Substitutions in a nanobody against a bifunctional RNase H/acid phosphatase

The surface this binder covers lies near the C-terminal end of the target sequence, where a strand bearing valines and arginines runs beside a helix and its neighbouring loops. The target is a bifunctional RNase H/acid phosphatase from Pseudomonadota, possibly just one domain of it, and the binder is a 125-residue nanobody. All structures and binding effects here are model predictions, so experiments might show something different.

Target: MPRLFLVRHAEPATSWGGEALDPGLSDLGREQAEAAAKSLSAIGNLAVVSSPMLRCRETAAPYAALRGVAPRIEPRVSEVVAPASVQDRRNWLRETFPWDDGVVRRQWNDVAEDLRAWREACGAALREMTTDTVVFTHFIAINAIVSAASKSAETIVFRPAHCSITELELASTGLRVVRLGGEMRSADVR

Starting binder: DVQLVESGGGLVQPGGSLRLSCAASGRTFSKRIIGWFRQAPGKAREFVVAIYGSIRVDDAVSLEGRFTISRDNAKNTVYLQINSLRPEDTAVYYCASTREGYTYLLLEPSDVAYWGQGTLVTVSS

Computed backbone of the complex, before any changes:
Amino acid sequence: MPRLFLVRHAEPATSWGGEALDPGLSDLGREQAEAAAKSLSAIGNLAVVSSPMLRCRETAAPYAALRGVAPRIEPRVSEVVAPASVQDRRNWLRETFPWDDGVVRRQWNDVAEDLRAWREACGAALREMTTDTVVFTHFIAINAIVSAASKSAETIVFRPAHCSITELELASTGLRVVRLGGEMRSADVR
Amino acid sequence: DVQLVESGGGLVQPGGSLRLSCAASGRTFSKRIIGWFRQAPGKAREFVVAIYGSIRVDDAVSLEGRFTISRDNAKNTVYLQINSLRPEDTAVYYCASTREGYTYLLLEPSDVAYWGQGTLVTVSS
Repeated sequence: MPRLFLVRHAEPATSWGGEALDPGLSDLGREQAEAAAKSLSAIGNLAVVSSPMLRCRETAAPYAALRGVAPRIEPRVSEVVAPASVQDRRNWLRETFPWDDGVVRRQWNDVAEDLRAWREACGAALREMTTDTVVFTHFIAINAIVSAASKSAETIVFRPAHCSITELELASTGLRVVRLGGEMRSADVR
Repeated sequence: DVQLVESGGGLVQPGGSLRLSCAASGRTFSKRIIGWFRQAPGKAREFVVAIYGSIRVDDAVSLEGRFTISRDNAKNTVYLQINSLRPEDTAVYYCASTREGYTYLLLEPSDVAYWGQGTLVTVSS
């Protein structure tokens, strides 16, 4: 049965050009990505899949180089997209996916149908994998997958840190959560 | 320090249902993995199911979906609902807790920091 490893991308750049729509990694993010490559190498020879976002592709690069492969790009594990009608994307994210410590979580049945379909697409992408695989993806995508695998209705079930590694296995009965990646410290939420 | 007290065990007929409770005391209940193990006569303790927040993990293949874990944070209590009971489910059921910060949800006995005293479930044939 395939073992699947979800890695939240490393810290994105917040430099003077942090207004870019698809930033790459910060200097700390590059260090995190190198450390993640060492941890993943200790796990084994994994197929490499990445979200199309630059921060995920750059996080994947050190491990992919050690494996001598190019990551496969999987759009279904990309960042959640706000509806076109939304004017303030950051406010929409805070309202739709509250993640602060102590804050009541939104439920998947209370969000738009498109978001529930997106969540199902995230899960479907993982269920198609046939070998042990690492997937470089995003905070909300990891929660979409983990909540579905554990049959939780909450939109946010934990707060995976940058480059944390969450392990699942693809059993005959579906995805099962094996190990949670390390979580963000409460003081880091702003 | 965490104390765990199980209740709800007893004698049931095959096909019946039973709900076990695990009342926890001590700090940081919500930050620990809480789970259930069982030990049939002459066998090692085996993992049944665990919960962390709203994340649930069980041995779905061997349990066939008959075991459901839930929690009530206001009461610091975890429940195990056992349906369609079979004679092979006869065992002492132990509530278990990990240390704070432990992340591996498929628990083994060595991962457990605190055990309850156990509650006996007997399924008569």

Numbering is sequential along each chain and follows no antibody scheme. At the start, the binder's CDR3 loop, from T103 to L106, lies along target residues R176 to L180, while CDR2 sets I55 against target V146, S150, V157 and L180. Substitutions are always in the binder, and each mutant is made from and compared with the baseline, the best design so far.

1. Would the R56K mutant bind the target better or worse than the baseline? Prediction: neither; about the same. In CDR2, R56 only grazes target S150 and K151, and lysine still grazes S150. Exchanging positive side chains at so marginal a contact seems to matter little, and the baseline stays.

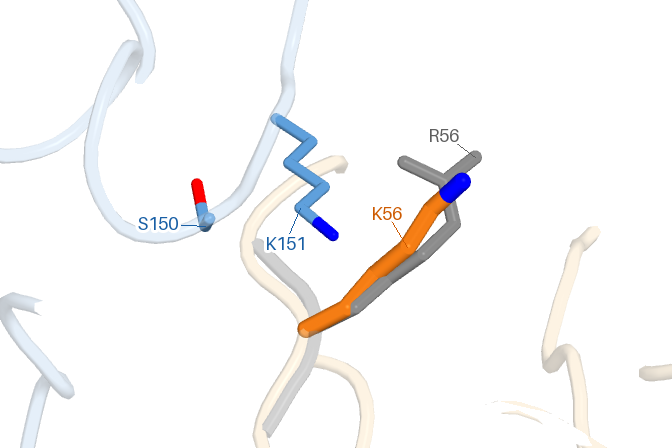
R56K beside target S150 and K151, with the old side chain gray, the new one orange and target residues blue. Throughout, dashed lines are the polar contacts of just the one model drawn; the text follows the consensus of the predictions, so the two can differ.

2. How is binding affected by Y52M with D59G, both in CDR2? Prediction: negatively. Y52 rests against target L180 and hydrogen-bonds to E183, whereas methionine has no hydroxyl and only brushes L180. Glycine gives up D59's faint contact with target R176. Binder T103 also loses its hydrogen bond to target R179, and binder L105 trades V177 for R179. Neither substitution can be blamed alone, and both are dropped.

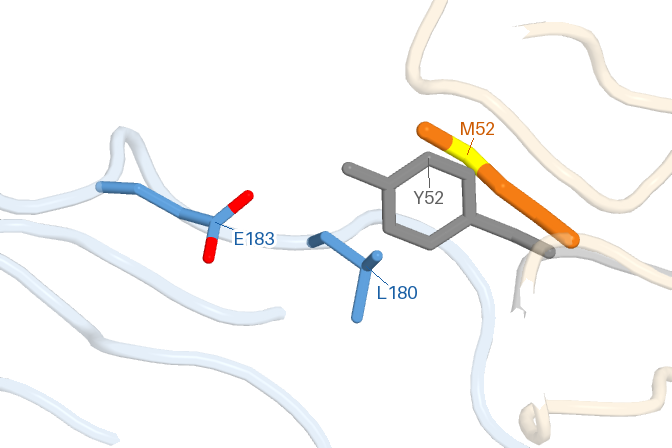
Y52M with target L180 and E183.

3. Does L106T enhance binding to the target? Prediction: no, it reduces binding. In CDR3, L106 lies against target R176 and V178; threonine replaces this with a hydrogen bond to R176. Binder V57 and Y104 also lose packing along that strand. New polar contacts, including a salt bridge from binder K31 to target D101, apparently cannot make up for the lost nonpolar contact. Leucine stays.

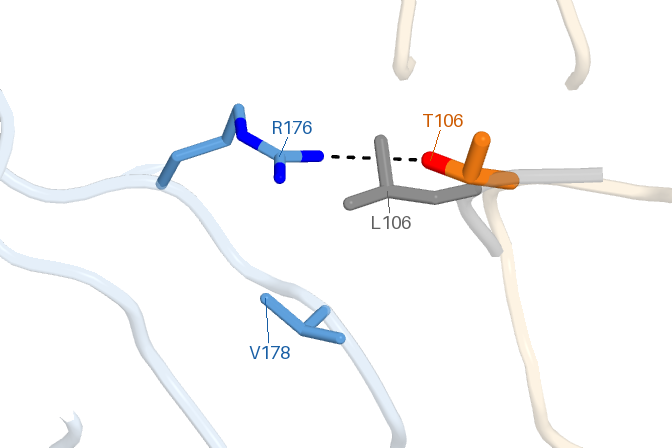
L106T with target R176 and V178.

4. Would the binder bind better or worse after R56G? Prediction: neither, it should be similar. Glycine removes the side chain altogether, yet still brushes target S150. Together with the lysine mutant, this suggests that the arginine contributes little here. The baseline is unchanged.

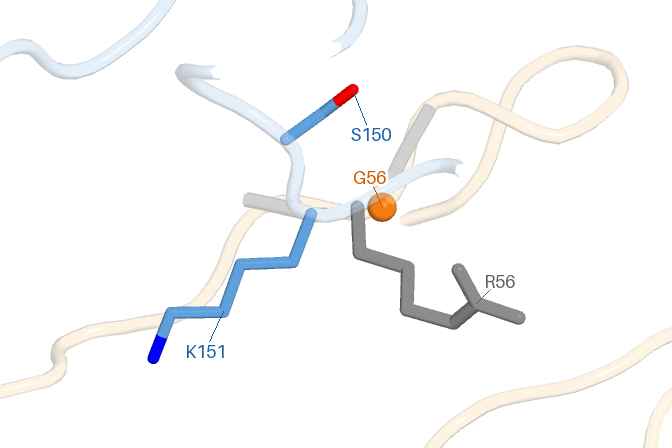
R56G with target S150 and K151.

5. True or false: T103I with L105I would cost the binder some of its binding. Prediction: true, binding is lost. Both CDR3 positions keep their backbone hydrogen bonds, to target L180 and V178 respectively. However, I103 cannot make threonine's hydrogen bond to R179, and I105 loses leucine's packing against V177 and L180. Isoleucine branches closer to the backbone and may fit less well, but the two effects cannot be separated. Neither is kept.

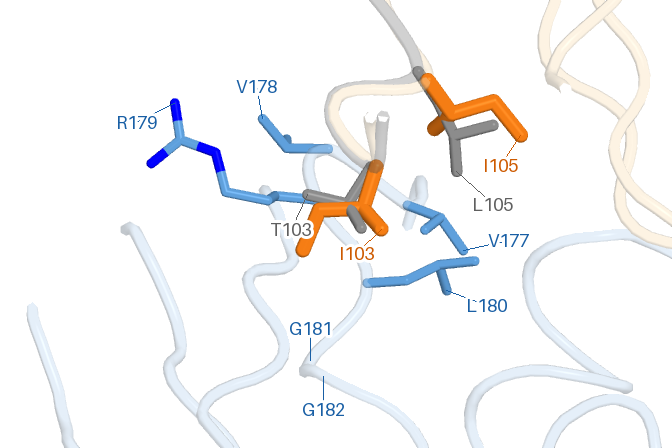
T103I and L105I along target V177 to G182.

6. Should we expect D58W with T103V to leave binding intact, or change it? Prediction: change it, for the worse. In CDR2, W58 turns a slight contact with target R176 into a hydrogen bond involving backbone. V103 keeps its hold on L180 but replaces the hydrogen bond to R179 with packing, and binder L105 loses target V177. With other contacts gained nearby, the cause is unclear. The baseline stands.

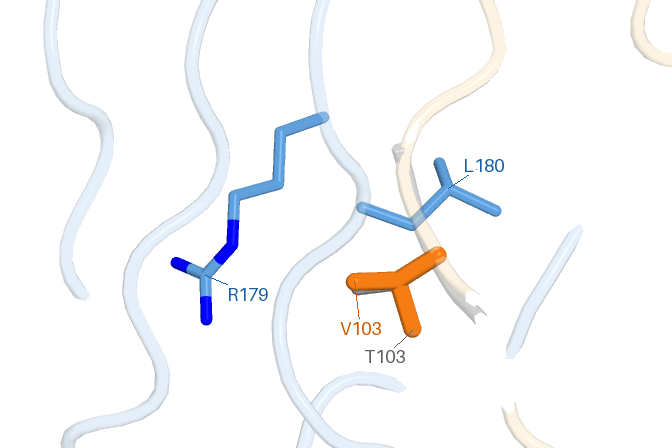
T103V with target R179 and L180.

7. Would the mutant carrying I55V and Y104R bind better or worse than the baseline? Prediction: better. The smaller V55 stays in the largely nonpolar patch of target V146, S150 and V157, exchanging L180 for V177. R104 keeps tyrosine's contact with R179, loses V178 and brings two positive charges together, which would normally be unfavorable. Binder L106 gains a backbone hydrogen bond to target V178, so improved strand pairing may contribute. Both substitutions enter the baseline, with the credit undivided.

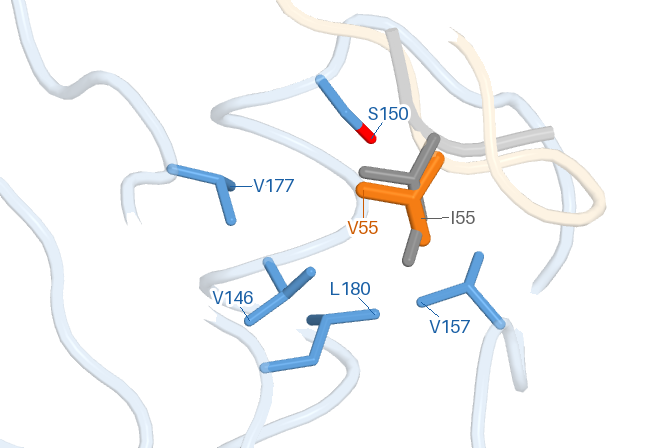
I55V among target V146, S150, V157, V177 and L180.

8. How is binding affected by R104Y with L105V? Prediction: negatively, and by a wide margin. The restored tyrosine contacts target V178 and R179 and removes the clash of charges. V105 keeps the backbone bond to V178 and touches V177, V178 and L180. These contacts look reasonable and do not explain the drop. The pair is discarded.

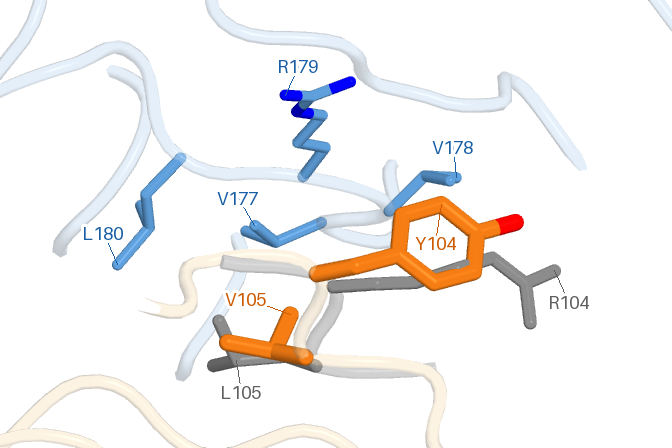
L105V and R104Y along target V177 to L180.

9. Does Y52L with Y102D enhance binding? Prediction: yes, it does. L52 gives up the hydrogen bond to target E183 and only skims L180, much as methionine did. In CDR3, Y102 has no lasting contact, but aspartate forms a salt bridge with target R179. Binder T103 shifts its hydrogen bond from R179 to the backbone of L180. The new charge pair is a plausible source of the gain, though it is not tested alone. Both substitutions are carried forward.

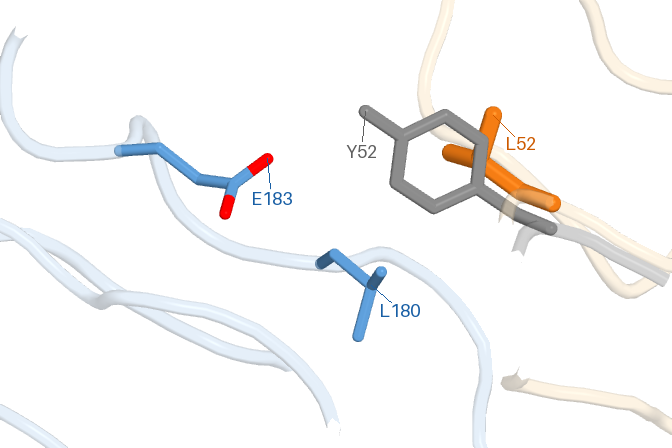
Y52L with target L180 and E183.

10. Would the binder bind better or worse after I33T? Prediction: better. This CDR1 position makes no persistent contact with the target as either isoleucine or threonine. Binder L106 does gain contact with target E169, so the effect may be indirect, perhaps through how CDR3 sits. T33 joins the baseline.

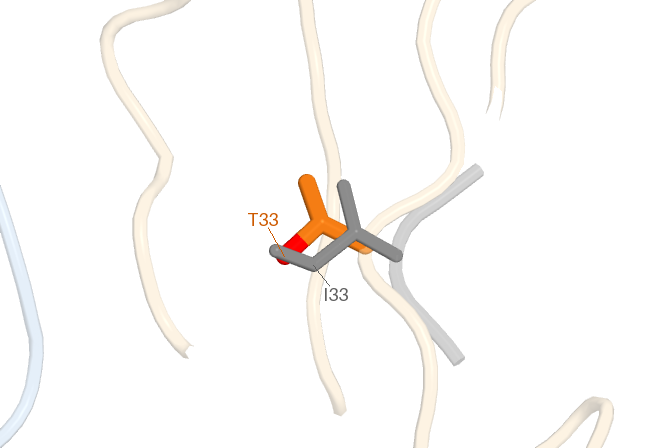
I33T, with no target residue near enough to be drawn.

11. True or false: R104N with L106P would cost the binder some of its binding. Prediction: true, a great deal is lost. N104 lets go of target R179. P106 touches R179 but abandons E169, R176 and V178, and proline has no backbone NH to offer a neighbouring strand. The binder shifts position, losing the backbone bonds made by residues 103 and 106 and the D102 salt bridge. Disrupted strand pairing is a likely cause, and neither substitution is kept.

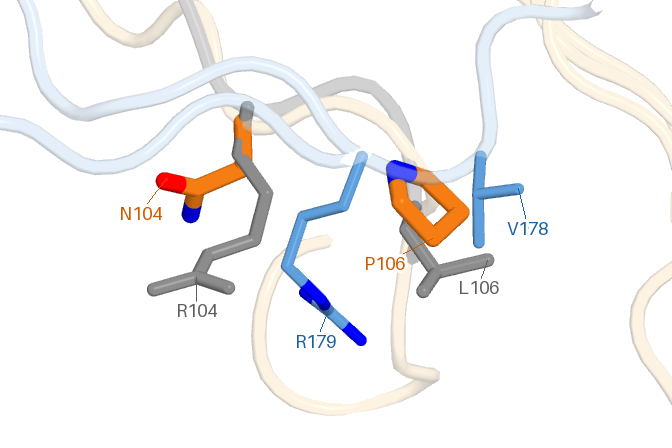
L106P and R104N with target V178 and R179, the old binder laid onto the new pose.

12. Should we expect L105A to leave binding intact, or change it? Prediction: change it, very much for the worse. Alanine keeps the backbone bond to target V178 but cannot reach V177 and L180 as leucine does, and binder L106 loses target E169. Because this substitution comes alone, it is good evidence that the nonpolar side chain matters beyond the backbone pairing. L105 stays.

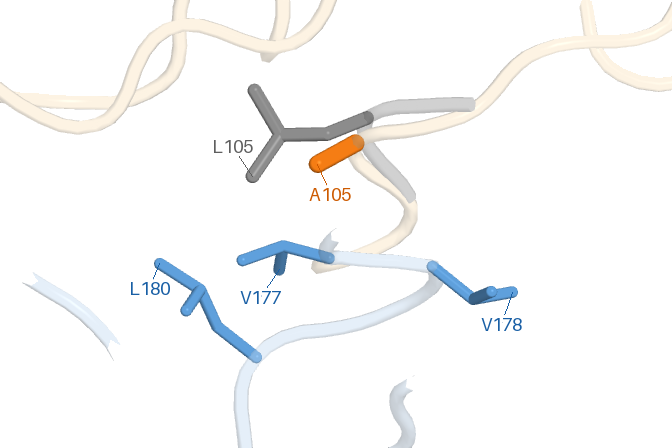
L105A with target V177, V178 and L180.

13. Would the mutant carrying S54I and V57I bind better or worse than the baseline? Prediction: far worse. In the baseline's CDR2, S54 hydrogen-bonds to target E154 and V57 nestles against V177. The mutant cannot be placed reliably on the target, so its contacts are unknown. Losing the hydroxyl or adding bulk could be responsible. Both are rejected.

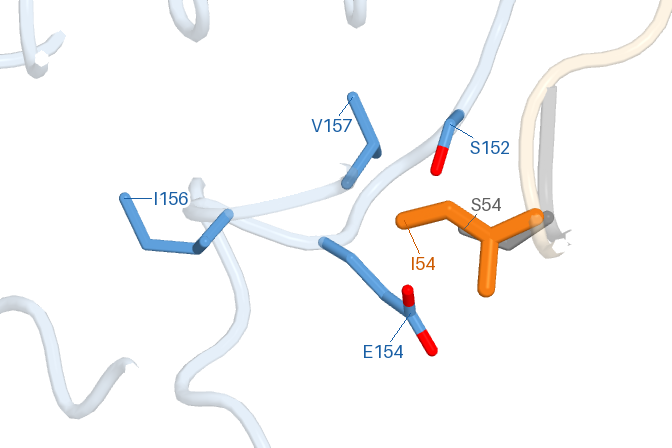
S54I near target S152, E154, I156 and V157, the mutant laid onto the baseline's pose.

14. How is binding affected by R56D with L106E? Prediction: very negatively. In this baseline, R56 hydrogen-bonds to the backbone of target K151, and L106 contacts E169, R176 and V178. No dependable arrangement emerges for the mutant. Glutamate would put a negative charge near E169 and the nonpolar V178, a plausible liability, although D56 may contribute too. The baseline remains.

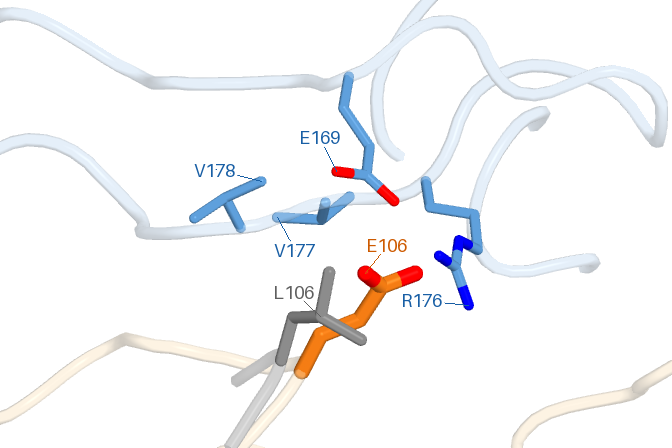
L106E near target E169 and R176 to V178, the mutant laid onto the baseline's pose.

15. Does D102Y with L105P enhance binding? Prediction: no, it greatly reduces binding. Where this mutant sits is uncertain. Tyrosine cannot form D102's salt bridge with target R179, while proline would be expected to disturb both the backbone pairing with V178 and leucine's fit against V177 and L180. Neither is adopted.

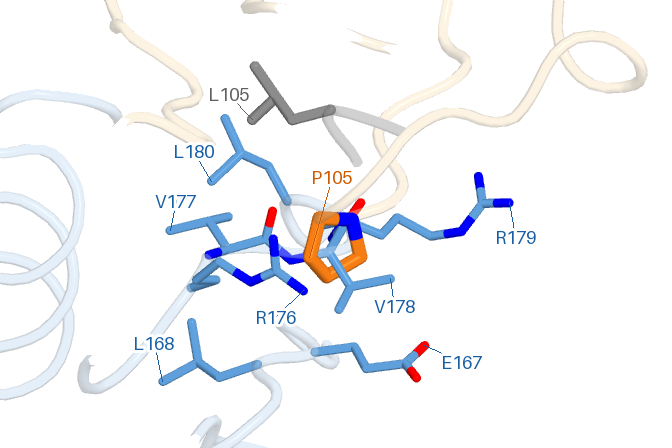
L105P near target E167, L168 and R176 to L180, the mutant laid onto the baseline's pose.

16. Would the binder bind better or worse after D58T? Prediction: neither, it should be similar. Aspartate and threonine both make only glancing contact with target R176, so the negative charge seems to add little. D58 is retained.

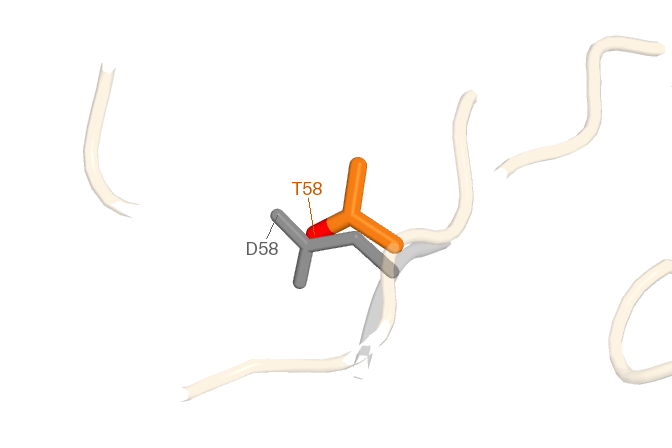
D58T, with no target residue close enough to appear.

17. True or false: S54H with D59Y would cost the binder some of its binding. Prediction: true, binding is lost. H54 keeps the hydrogen bond to target E154 and adds packing against E154 and V157, while Y59 leans more fully on R176 than aspartate does. However, binder V57 loses target V177, and binder L106 loses E169 and R176. The larger side chains may gain their contacts at these neighbours' expense. The pair is set aside.

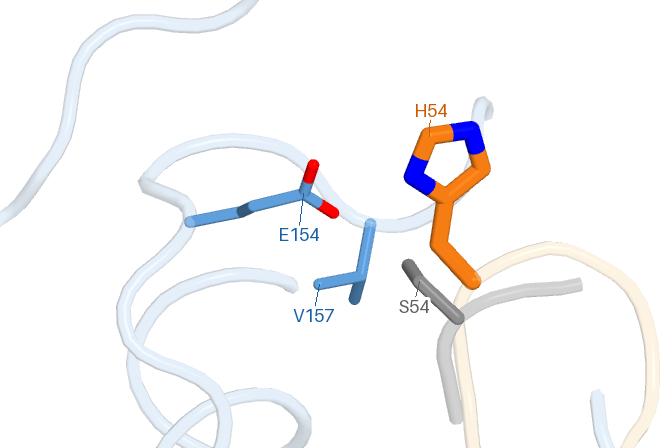
S54H with target E154 and V157.

The best design overall is mutant 10, which carries I33T, Y52L, I55V, Y102D and Y104R and is predicted to bind far better than the starting binder.

Final binder: DVQLVESGGGLVQPGGSLRLSCAASGRTFSKRTIGWFRQAPGKAREFVVAILGSVRVDDAVSLEGRFTISRDNAKNTVYLQINSLRPEDTAVYYCASTREGDTRLLLEPSDVAYWGQGTLVTVSS

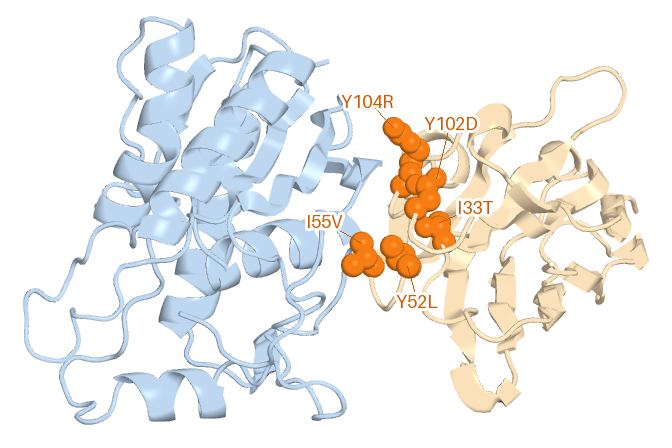
The final complex, with the target pale blue, the binder pale orange and side chains that differ from the start as orange spheres.

What, then, does this target want? The predictions favor a CDR3 that pairs with the target backbone, through binder T103 at L180 and binder L105 and L106 at V178. They favor leucine at 105, against target V177 and L180, and at 106, against E169, R176 and V178; each also has support from a lone substitution. An acidic residue at 102 suits target R179, and the best design has threonine at 103 and arginine at 104, although those positions change only in paired substitutions.

In CDR2, the predictions favor compact side chains: serine at 54 for target E154, and valines at 55 and 57 for the nonpolar surface around V146, V157 and V177. The bond from binder position 52 to target E183 appears dispensable, positions 56 and 58 tolerate the single substitutions tried, and threonine at 33 helps from outside the interface. The changes to avoid, on these predictions, are shrinking either CDR3 leucine, putting proline into the paired strand, making 106 polar or charged, and enlarging 54 together with its CDR2 neighbours.